Researcher: The target is RelE, an addiction module toxin from the Patescibacteria group. The site spans a helical surface, the N-terminal strand and a nearby loop, and the binder is an antibody Fv.

Target sequence: MNLSYTPQAVKQIQKLPQAEKKKVIRKLELLVTDPKVGKPLKGELEGLYSLRAWPYRIIYKIKSSTIIIYSVAHRQSAYRK

Starting design: VH: QVQLQESGPGLVKPSETLSLTCTVSGFSVSSYSLHWVRQAPGKGLEWLGVIYPSGSTNYNTPFTSRLTISVDTSKNQFSLKLSSVTAADTAVYYCARTSGIAIAHWGQGTLVTVSS VL: EIVLTQSPDFQSVTPKEKVTITCRASQSVIFALHWYQQKPDQSPKLLIKHVWDPMSGIPSRFSGSGSGTDFTLTINSLEAEDAATYYCQQNLAYPYTFGQGTKLEIK

Predicted structure:
Amino acid sequence: MNLSYTPQAVKQIQKLPQAEKKKVIRKLELLVTDPKVGKPLKGELEGLYSLRAWPYRIIYKIKSSTIIIYSVAHRQSAYRK
Amino acid sequence: QVQLQESGPGLVKPSETLSLTCTVSGFSVSSYSLHWVRQAPGKGLEWLGVIYPSGSTNYNTPFTSRLTISVDTSKNQFSLKLSSVTAADTAVYYCARTSGIAIAHWGQGTLVTVSS
Amino acid sequence: EIVLTQSPDFQSVTPKEKVTITCRASQSVIFALHWYQQKPDQSPKLLIKHVWDPMSGIPSRFSGSGSGTDFTLTINSLEAEDAATYYCQQNLAYPYTFGQGTKLEIK
């Protein structure tokens, strides 16, 4: 699977402390090999997935051969559009 | 052991199709993103394209009309075809595989010369 | 397309000195920036992935740093075996691109 990033996700990842970037990288490498490891979301977020990189969550969508990273945000705010 | 090996003709005539095969061992071609990269003599590296486990491809912009990357799962191989070649296509061609996100495993490369 | 511009194109260096190679991206690649070493007549070798993460077996004198658009490969005490061409590469967005290369030679 390939990764692509929304502009929001790029900004959010860039601002993370170094230790948190490392966690996110490890989770992104997991997604490339196992795209459905995250939790499917419901309601307005239906069609998206959430993968934990505590205290952050990676919100993503699977489209064909691409994983689209929508956001990487603190778990208290991760589900805001 | 992860290994990749390019094979194919070393000489191709202008306007013909360059055809290369990458034979792999230590992994299945159906499980990883597989890349082709080339290097003209004395020049830098140029990414050509990728094929995913799904069979979908992405090609570098100048090659979208001429390049085909495909997989043969029964032989554990993937291939490159580049149509309508010119002298500008003379290069060492590498097949490669990712380790996680980054391209990490490379074949030894094979020189293809486009000449009359 | 994300253009990667390396500096310098060429550098002649004395053993044991510190070497710095830069890579500037035309737009942010966050951590999707990798460094390759290529010795004459050899395939490229991945040295450092994700800006700063060295591959297994890479000597500790190699380090990577940077963020966003500006990245640096540092060789802290150059050895003769480090004479090679070095490339940065991004895989944030298609098409994947390489820098033009930096050739290091030993004085």

How should I read the comparisons?

Modeller: Every structure and outcome here comes from computed predictions of the interface, and none from a measurement. H: and L: mark the binder's heavy and light chains, while target residues have no prefix. Numbering runs sequentially along each chain rather than following an antibody scheme. Each variant is made from the best design so far and compared with it.

Researcher: In CDR-L1, L:F31 rests against the target's helical residues I13, V24, I25 and L28. What does L:F31L do?

Modeller: It is predicted to impair binding severely. The variant has no reliable modelled placement on the target, so its contacts are unknown. Leucine is still hydrophobic, but it probably cannot fill this nonpolar patch as the broad, flat phenyl ring does.

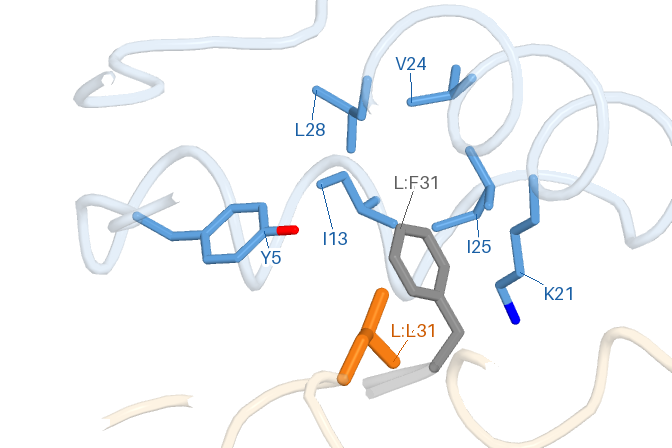
L:F31L is shown with the old side chain in gray, the new one in orange, and target residues Y5, I13, K21, V24, I25 and L28 in blue. In every panel, a dashed line is a polar contact in that particular model; the text goes by what most predictions agree on, which may be fewer bonds.

Researcher: H:S33 in CDR-H1 only grazes the target's M1. How does H:S33T fare?

Modeller: The replacement is predicted to be tolerated, with essentially no change, and is not carried forward. Threonine also just grazes M1, so its extra methyl group seems to add little. Elsewhere, L:W52 loses contact with Q18 at no evident cost.

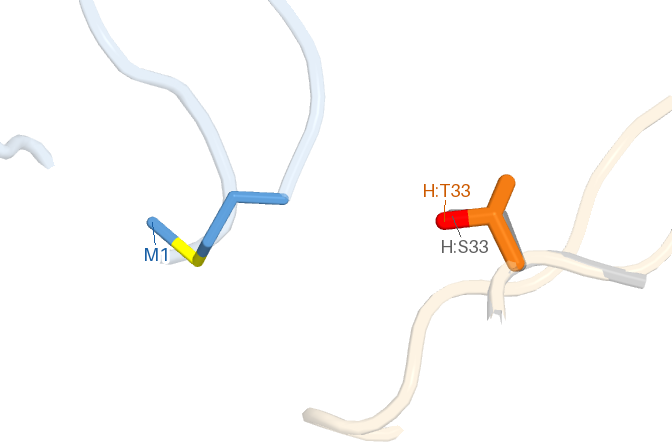
H:S33T is shown beside target residue M1.

Researcher: L:Y94 in CDR-L3 lies against N2 on the target's strand and hydrogen-bonds to it. What about L:Y94L?

Modeller: This is predicted to improve binding greatly, and the variant becomes the best design so far. Leucine gives up the hydrogen bond and hardly reaches N2, while H:I101 in CDR-H3 gains contact with V32. A smaller side chain may let the Fv settle more favorably, though the contacts alone do not explain so large a gain.

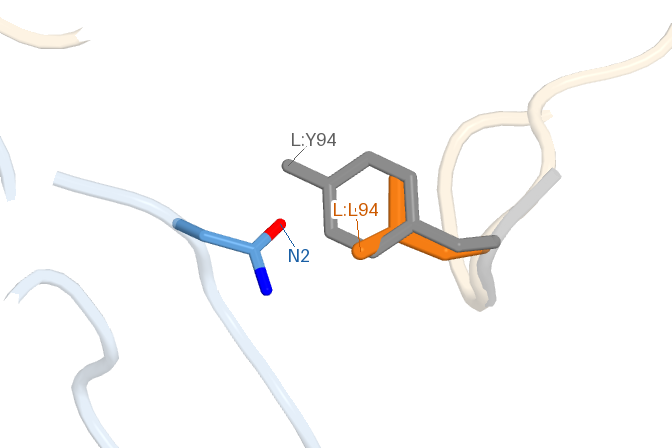
L:Y94L is shown beside target residue N2.

Researcher: L:F31 now touches K21 as well as I13, V24, I25 and L28. What happens with the larger ring of L:F31W?

Modeller: It is predicted to be highly damaging. Tryptophan keeps those neighbors and adds a hydrogen bond to Y5. Elsewhere, L:H50 gains packing against E29, but the framework residue L:S67 loses its hydrogen bond to K21. The contacts give no clear cause. Since leucine also fares poorly, I infer that the patch closely matches the size and shape of phenylalanine.

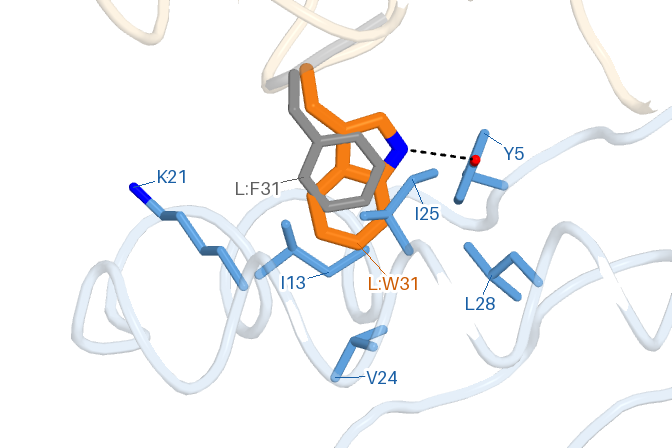
L:F31W is shown among target residues Y5, I13, K21, V24, I25 and L28.

Researcher: L:H50 in CDR-L2 sits against I25 and hydrogen-bonds to E29. What is the effect of L:H50Y?

Modeller: Tyrosine there is predicted to impair binding. It keeps both interactions and also presses against E29, but the backbone of H:I101 loses its own hydrogen bond to that glutamate. The longer side chain may disturb an arrangement in which both antibody chains engage E29.

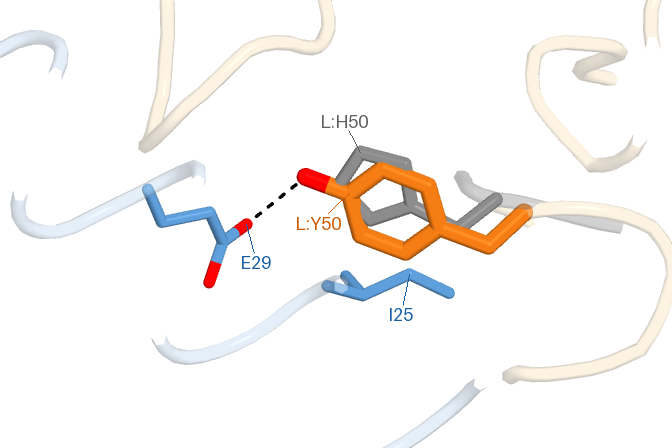
L:H50Y is shown with target residues I25 and E29.

Researcher: H:S99 in CDR-H3 has only a glancing contact with E29. How does H:S99F compare?

Modeller: It is predicted to be damaging. The ring makes no more of E29 than serine does, and the hydrogen bond between L:S67 and K21 disappears. Bulk that finds no partner on the target may shift the loop or the way the Fv sits.

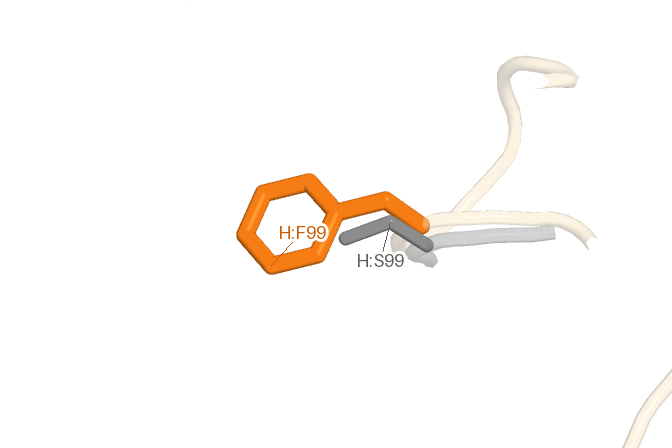
H:S99F is shown with no target residue near enough to draw.

Researcher: L:I30 in CDR-L1 leans on the target's V10 and I13. What follows from L:I30E?

Modeller: Glutamate is predicted to impair binding sharply, and the complex is too uncertain to read contacts from. The likely problem is a charged group facing nonpolar side chains, where it would shed water without gaining a compensating partner.

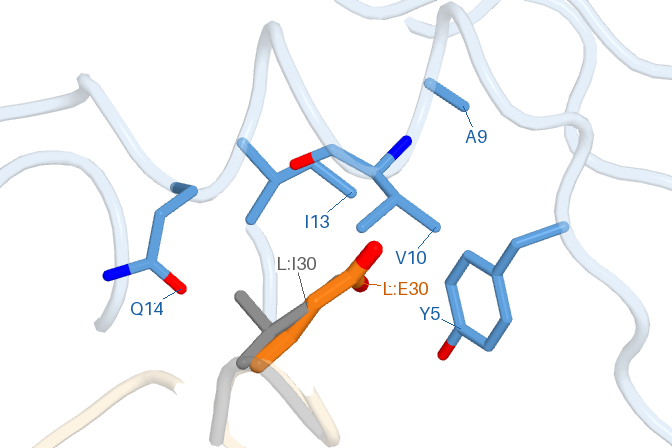
L:I30E is overlaid on the earlier design's pose, with target residues Y5, A9, V10, I13 and Q14.

Researcher: L:L92 in CDR-L3 rests on the target's Y5. What does L:L92V change?

Modeller: This replacement is predicted to be very damaging. Valine still meets Y5, L:I30 now touches it too, and the backbone of L:G68 hydrogen-bonds to Q14. However, both L:F31 and L:S67 lose their hold on K21. Valine is shorter and branches nearer the backbone, so reaching Y5 may pull the light chain into a less favorable position.

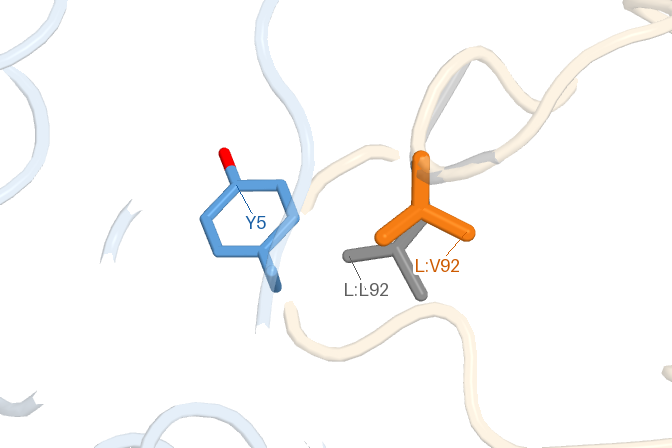
L:L92V is shown beside target residue Y5.

Researcher: H:G100 in CDR-H3 just brushes E29 and V32. What is the prediction for H:G100D?

Modeller: It is predicted to impair binding heavily, and no dependable bound arrangement emerges. Aspartate would bring a negative charge near E29 and add a side chain where there may be no room. The loop might also need glycine's backbone freedom, and this variant cannot separate those explanations.

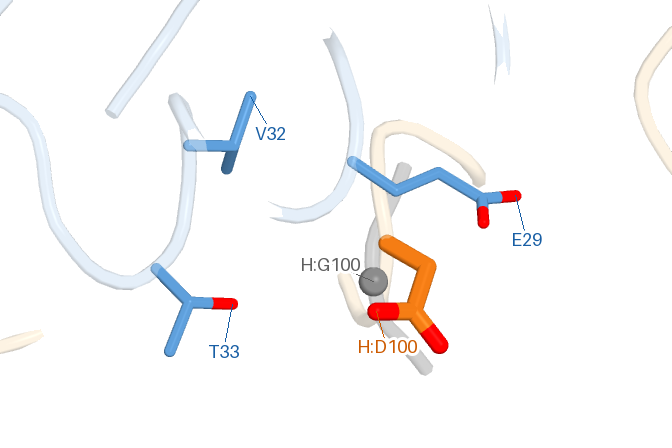
H:G100D is shown with target residues E29, V32 and T33.

Researcher: H:S33 still makes only faint contact with M1. What about H:S33N?

Modeller: Asparagine is predicted to be advantageous, and it joins L:Y94L in the best design so far. It forms a hydrogen bond to the backbone of M1. Its amide reaches farther than the hydroxyl of serine or threonine, which plausibly explains why it helps where threonine makes no difference.

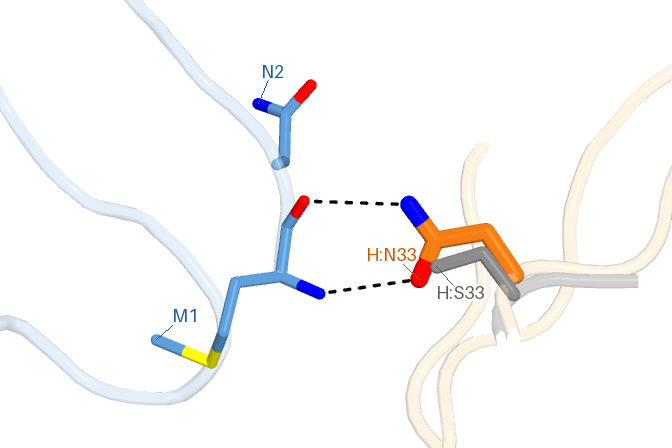
H:S33N is shown with target residues M1 and N2.

Researcher: With H:N33 in place, L:I30 still touches V10 and I13. How does L:I30E fare in this setting?

Modeller: Again it is predicted to be severely damaging, with no trustworthy placement on the target. The added heavy-chain hydrogen bond apparently cannot offset a charge at this hydrophobic spot.

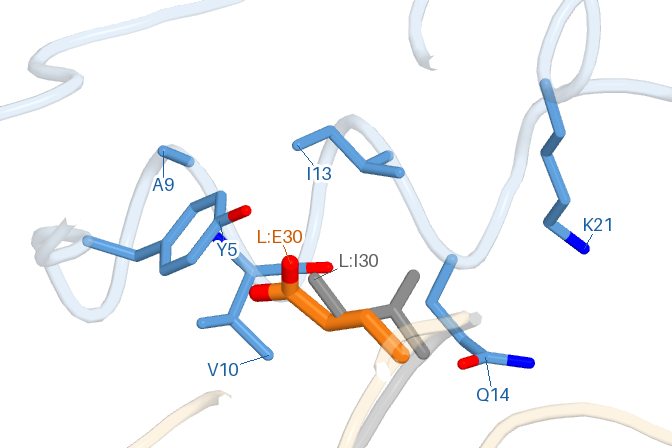
L:I30E is overlaid on the earlier design's pose, with target residues Y5, A9, V10, I13, Q14 and K21.

Researcher: L:W52 in CDR-L2 lies across Q18, K21, K22 and I25 on a target helix. What does L:W52F do?

Modeller: It is predicted to impair binding greatly. Phenylalanine keeps Q18 and K22 but no longer reaches K21 or I25, and L:F31 loses contact with K21 and V24. Tryptophan's wider ring probably covers the nonpolar stems of these long side chains better, and may support the neighboring packing.

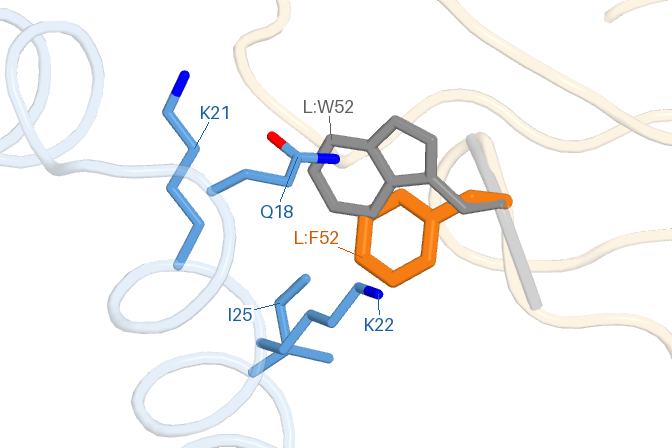
L:W52F is shown with target residues Q18, K21, K22 and I25.

Researcher: H:S56 in CDR-H2 scarcely reaches the target's loop residues S64 and S65. What happens with H:S56E?

Modeller: This variant is predicted to improve binding and becomes the best design so far. Glutamate hydrogen-bonds to S64 and S65, including the backbone of S65, and also rests against that residue. Its length seems to close the gap, and the loop's hydroxyl and backbone NH groups are natural partners for a carboxylate.

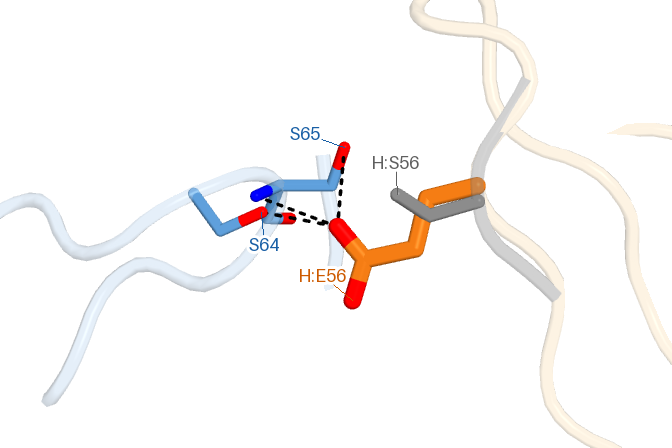
H:S56E is shown with target residues S64 and S65.

Researcher: L:H50 retains its contact with I25 and its hydrogen bond to E29. What about L:H50A?

Modeller: Alanine is predicted to be strongly damaging. It touches I25 but cannot hydrogen-bond to E29. H:I101 loses its backbone bond to E29 and its contact with the target's L3, and H:Y52 parts from M1. L:K49 gains a salt bridge to E29, but the negative L:D53 also comes close to that glutamate. Together with the tyrosine variant, this suggests that histidine has the size and polarity to hold E29 where the heavy chain can share it.

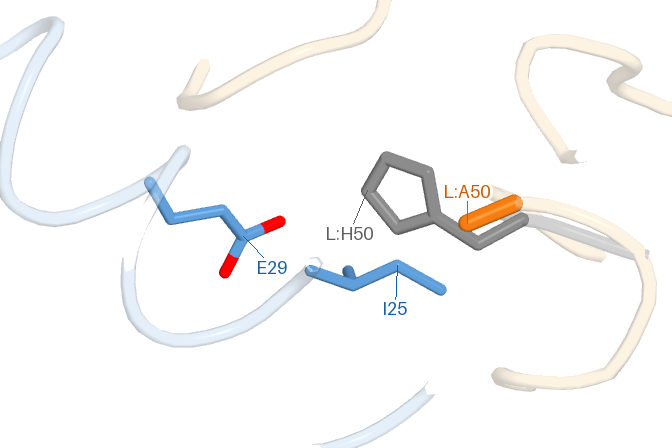
L:H50A is shown with target residues I25 and E29.

Researcher: L:L92 still sits against Y5. How does L:L92F compare?

Modeller: It is predicted to be tolerated, with no clear gain, so leucine stays. Phenylalanine touches both Y5 and V10, but L:S28 loses its hydrogen bond to Q14, and L:S67 loses those to Q14 and K21. Extra packing may balance the lost polar contacts. The position seems to accept a larger hydrophobic residue more readily than the shorter valine.

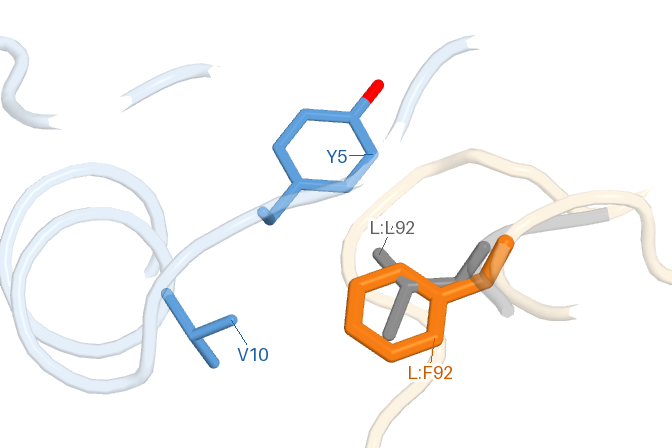
L:L92F is shown with target residues Y5 and V10.

Researcher: H:S99 remains at the fringe of E29. What is the effect of H:S99G?

Modeller: The replacement is predicted to be neutral, and serine is kept. Glycine has the same marginal contact with E29. The hydroxyl therefore seems to contribute little, which fits bulk being the trouble with phenylalanine here.

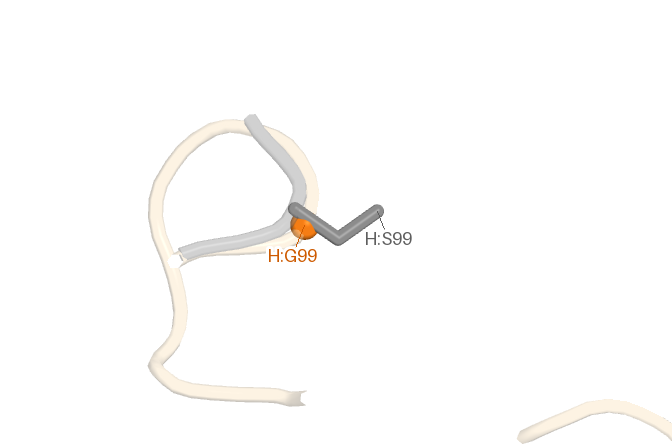
H:S99G is shown with no target residue near enough to draw.

Researcher: In the best design so far, L:W52 covers Q18, K21 and K22. What does L:W52L do?

Modeller: Leucine is predicted to impair binding. It keeps only the contact with Q18. L:K49 gains a salt bridge to E29, but the hydrogen bonds from the H:I101 backbone to E29 and from L:S67 to K21 are lost. Like phenylalanine, leucine probably offers too little surface to span this stretch of helix.

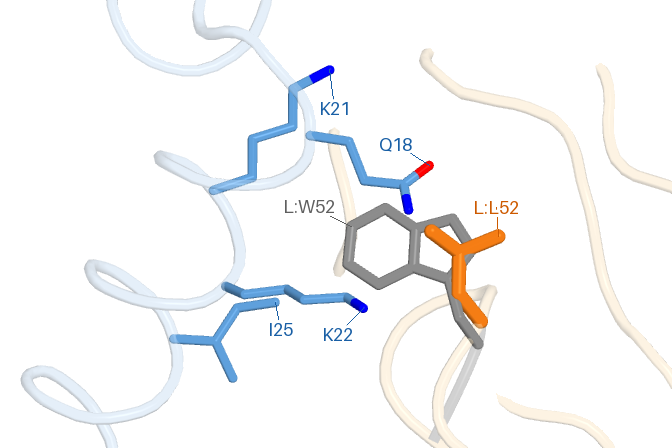
L:W52L is shown with target residues Q18, K21, K22 and I25.

Researcher: Which design is the best overall?

Modeller: It is the one carrying L:Y94L, H:S33N and H:S56E. The combination is predicted to improve binding greatly over the start, and its interface is modelled with confidence.

Final design: VH: QVQLQESGPGLVKPSETLSLTCTVSGFSVSSYNLHWVRQAPGKGLEWLGVIYPSGETNYNTPFTSRLTISVDTSKNQFSLKLSSVTAADTAVYYCARTSGIAIAHWGQGTLVTVSS VL: EIVLTQSPDFQSVTPKEKVTITCRASQSVIFALHWYQQKPDQSPKLLIKHVWDPMSGIPSRFSGSGSGTDFTLTINSLEAEDAATYYCQQNLALPYTFGQGTKLEIK

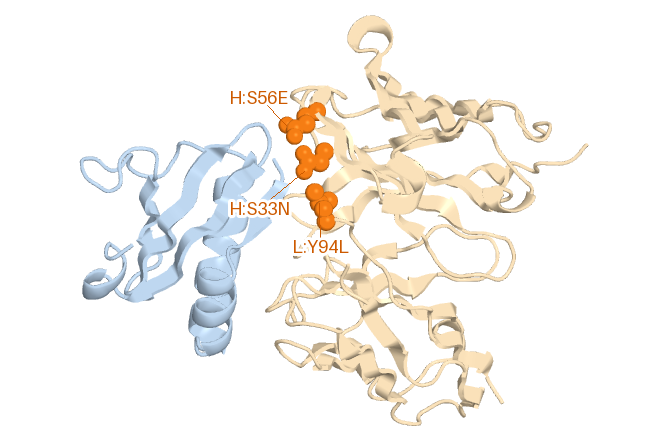
The whole final complex is shown with the target in pale blue, the binder in pale orange, and the side chains that differ from the start as orange spheres.

Researcher: What does this target want from a binder?

Modeller: On the helical surface, the predictions favor closely fitted hydrophobic side chains. That means phenylalanine at L:31 against I13, K21, V24, I25 and L28, a nonpolar residue such as isoleucine at L:30 near I13, and tryptophan at L:52 across Q18, K21 and K22. Against Y5 on the strand, L:92 takes leucine or phenylalanine.

Around E29, they favor histidine at L:50 alongside the backbone hydrogen bond from H:I101. That isoleucine also contacts the target's L3, L28 and V32, though no variant tests it directly. Toward the N-terminus and the loop, they favor polar side chains long enough to reach a partner: asparagine at H:33 for the M1 backbone, and glutamate at H:56 for S64 and S65. At L:94, leucine is preferred to tyrosine despite the lost hydrogen bond.

The predictions argue against negative charge at L:30 or H:100, bulk at H:99, smaller residues at L:52 or L:92, and a size change in either direction at L:31 or L:50. A new contact appears useful only when the surrounding fit survives it.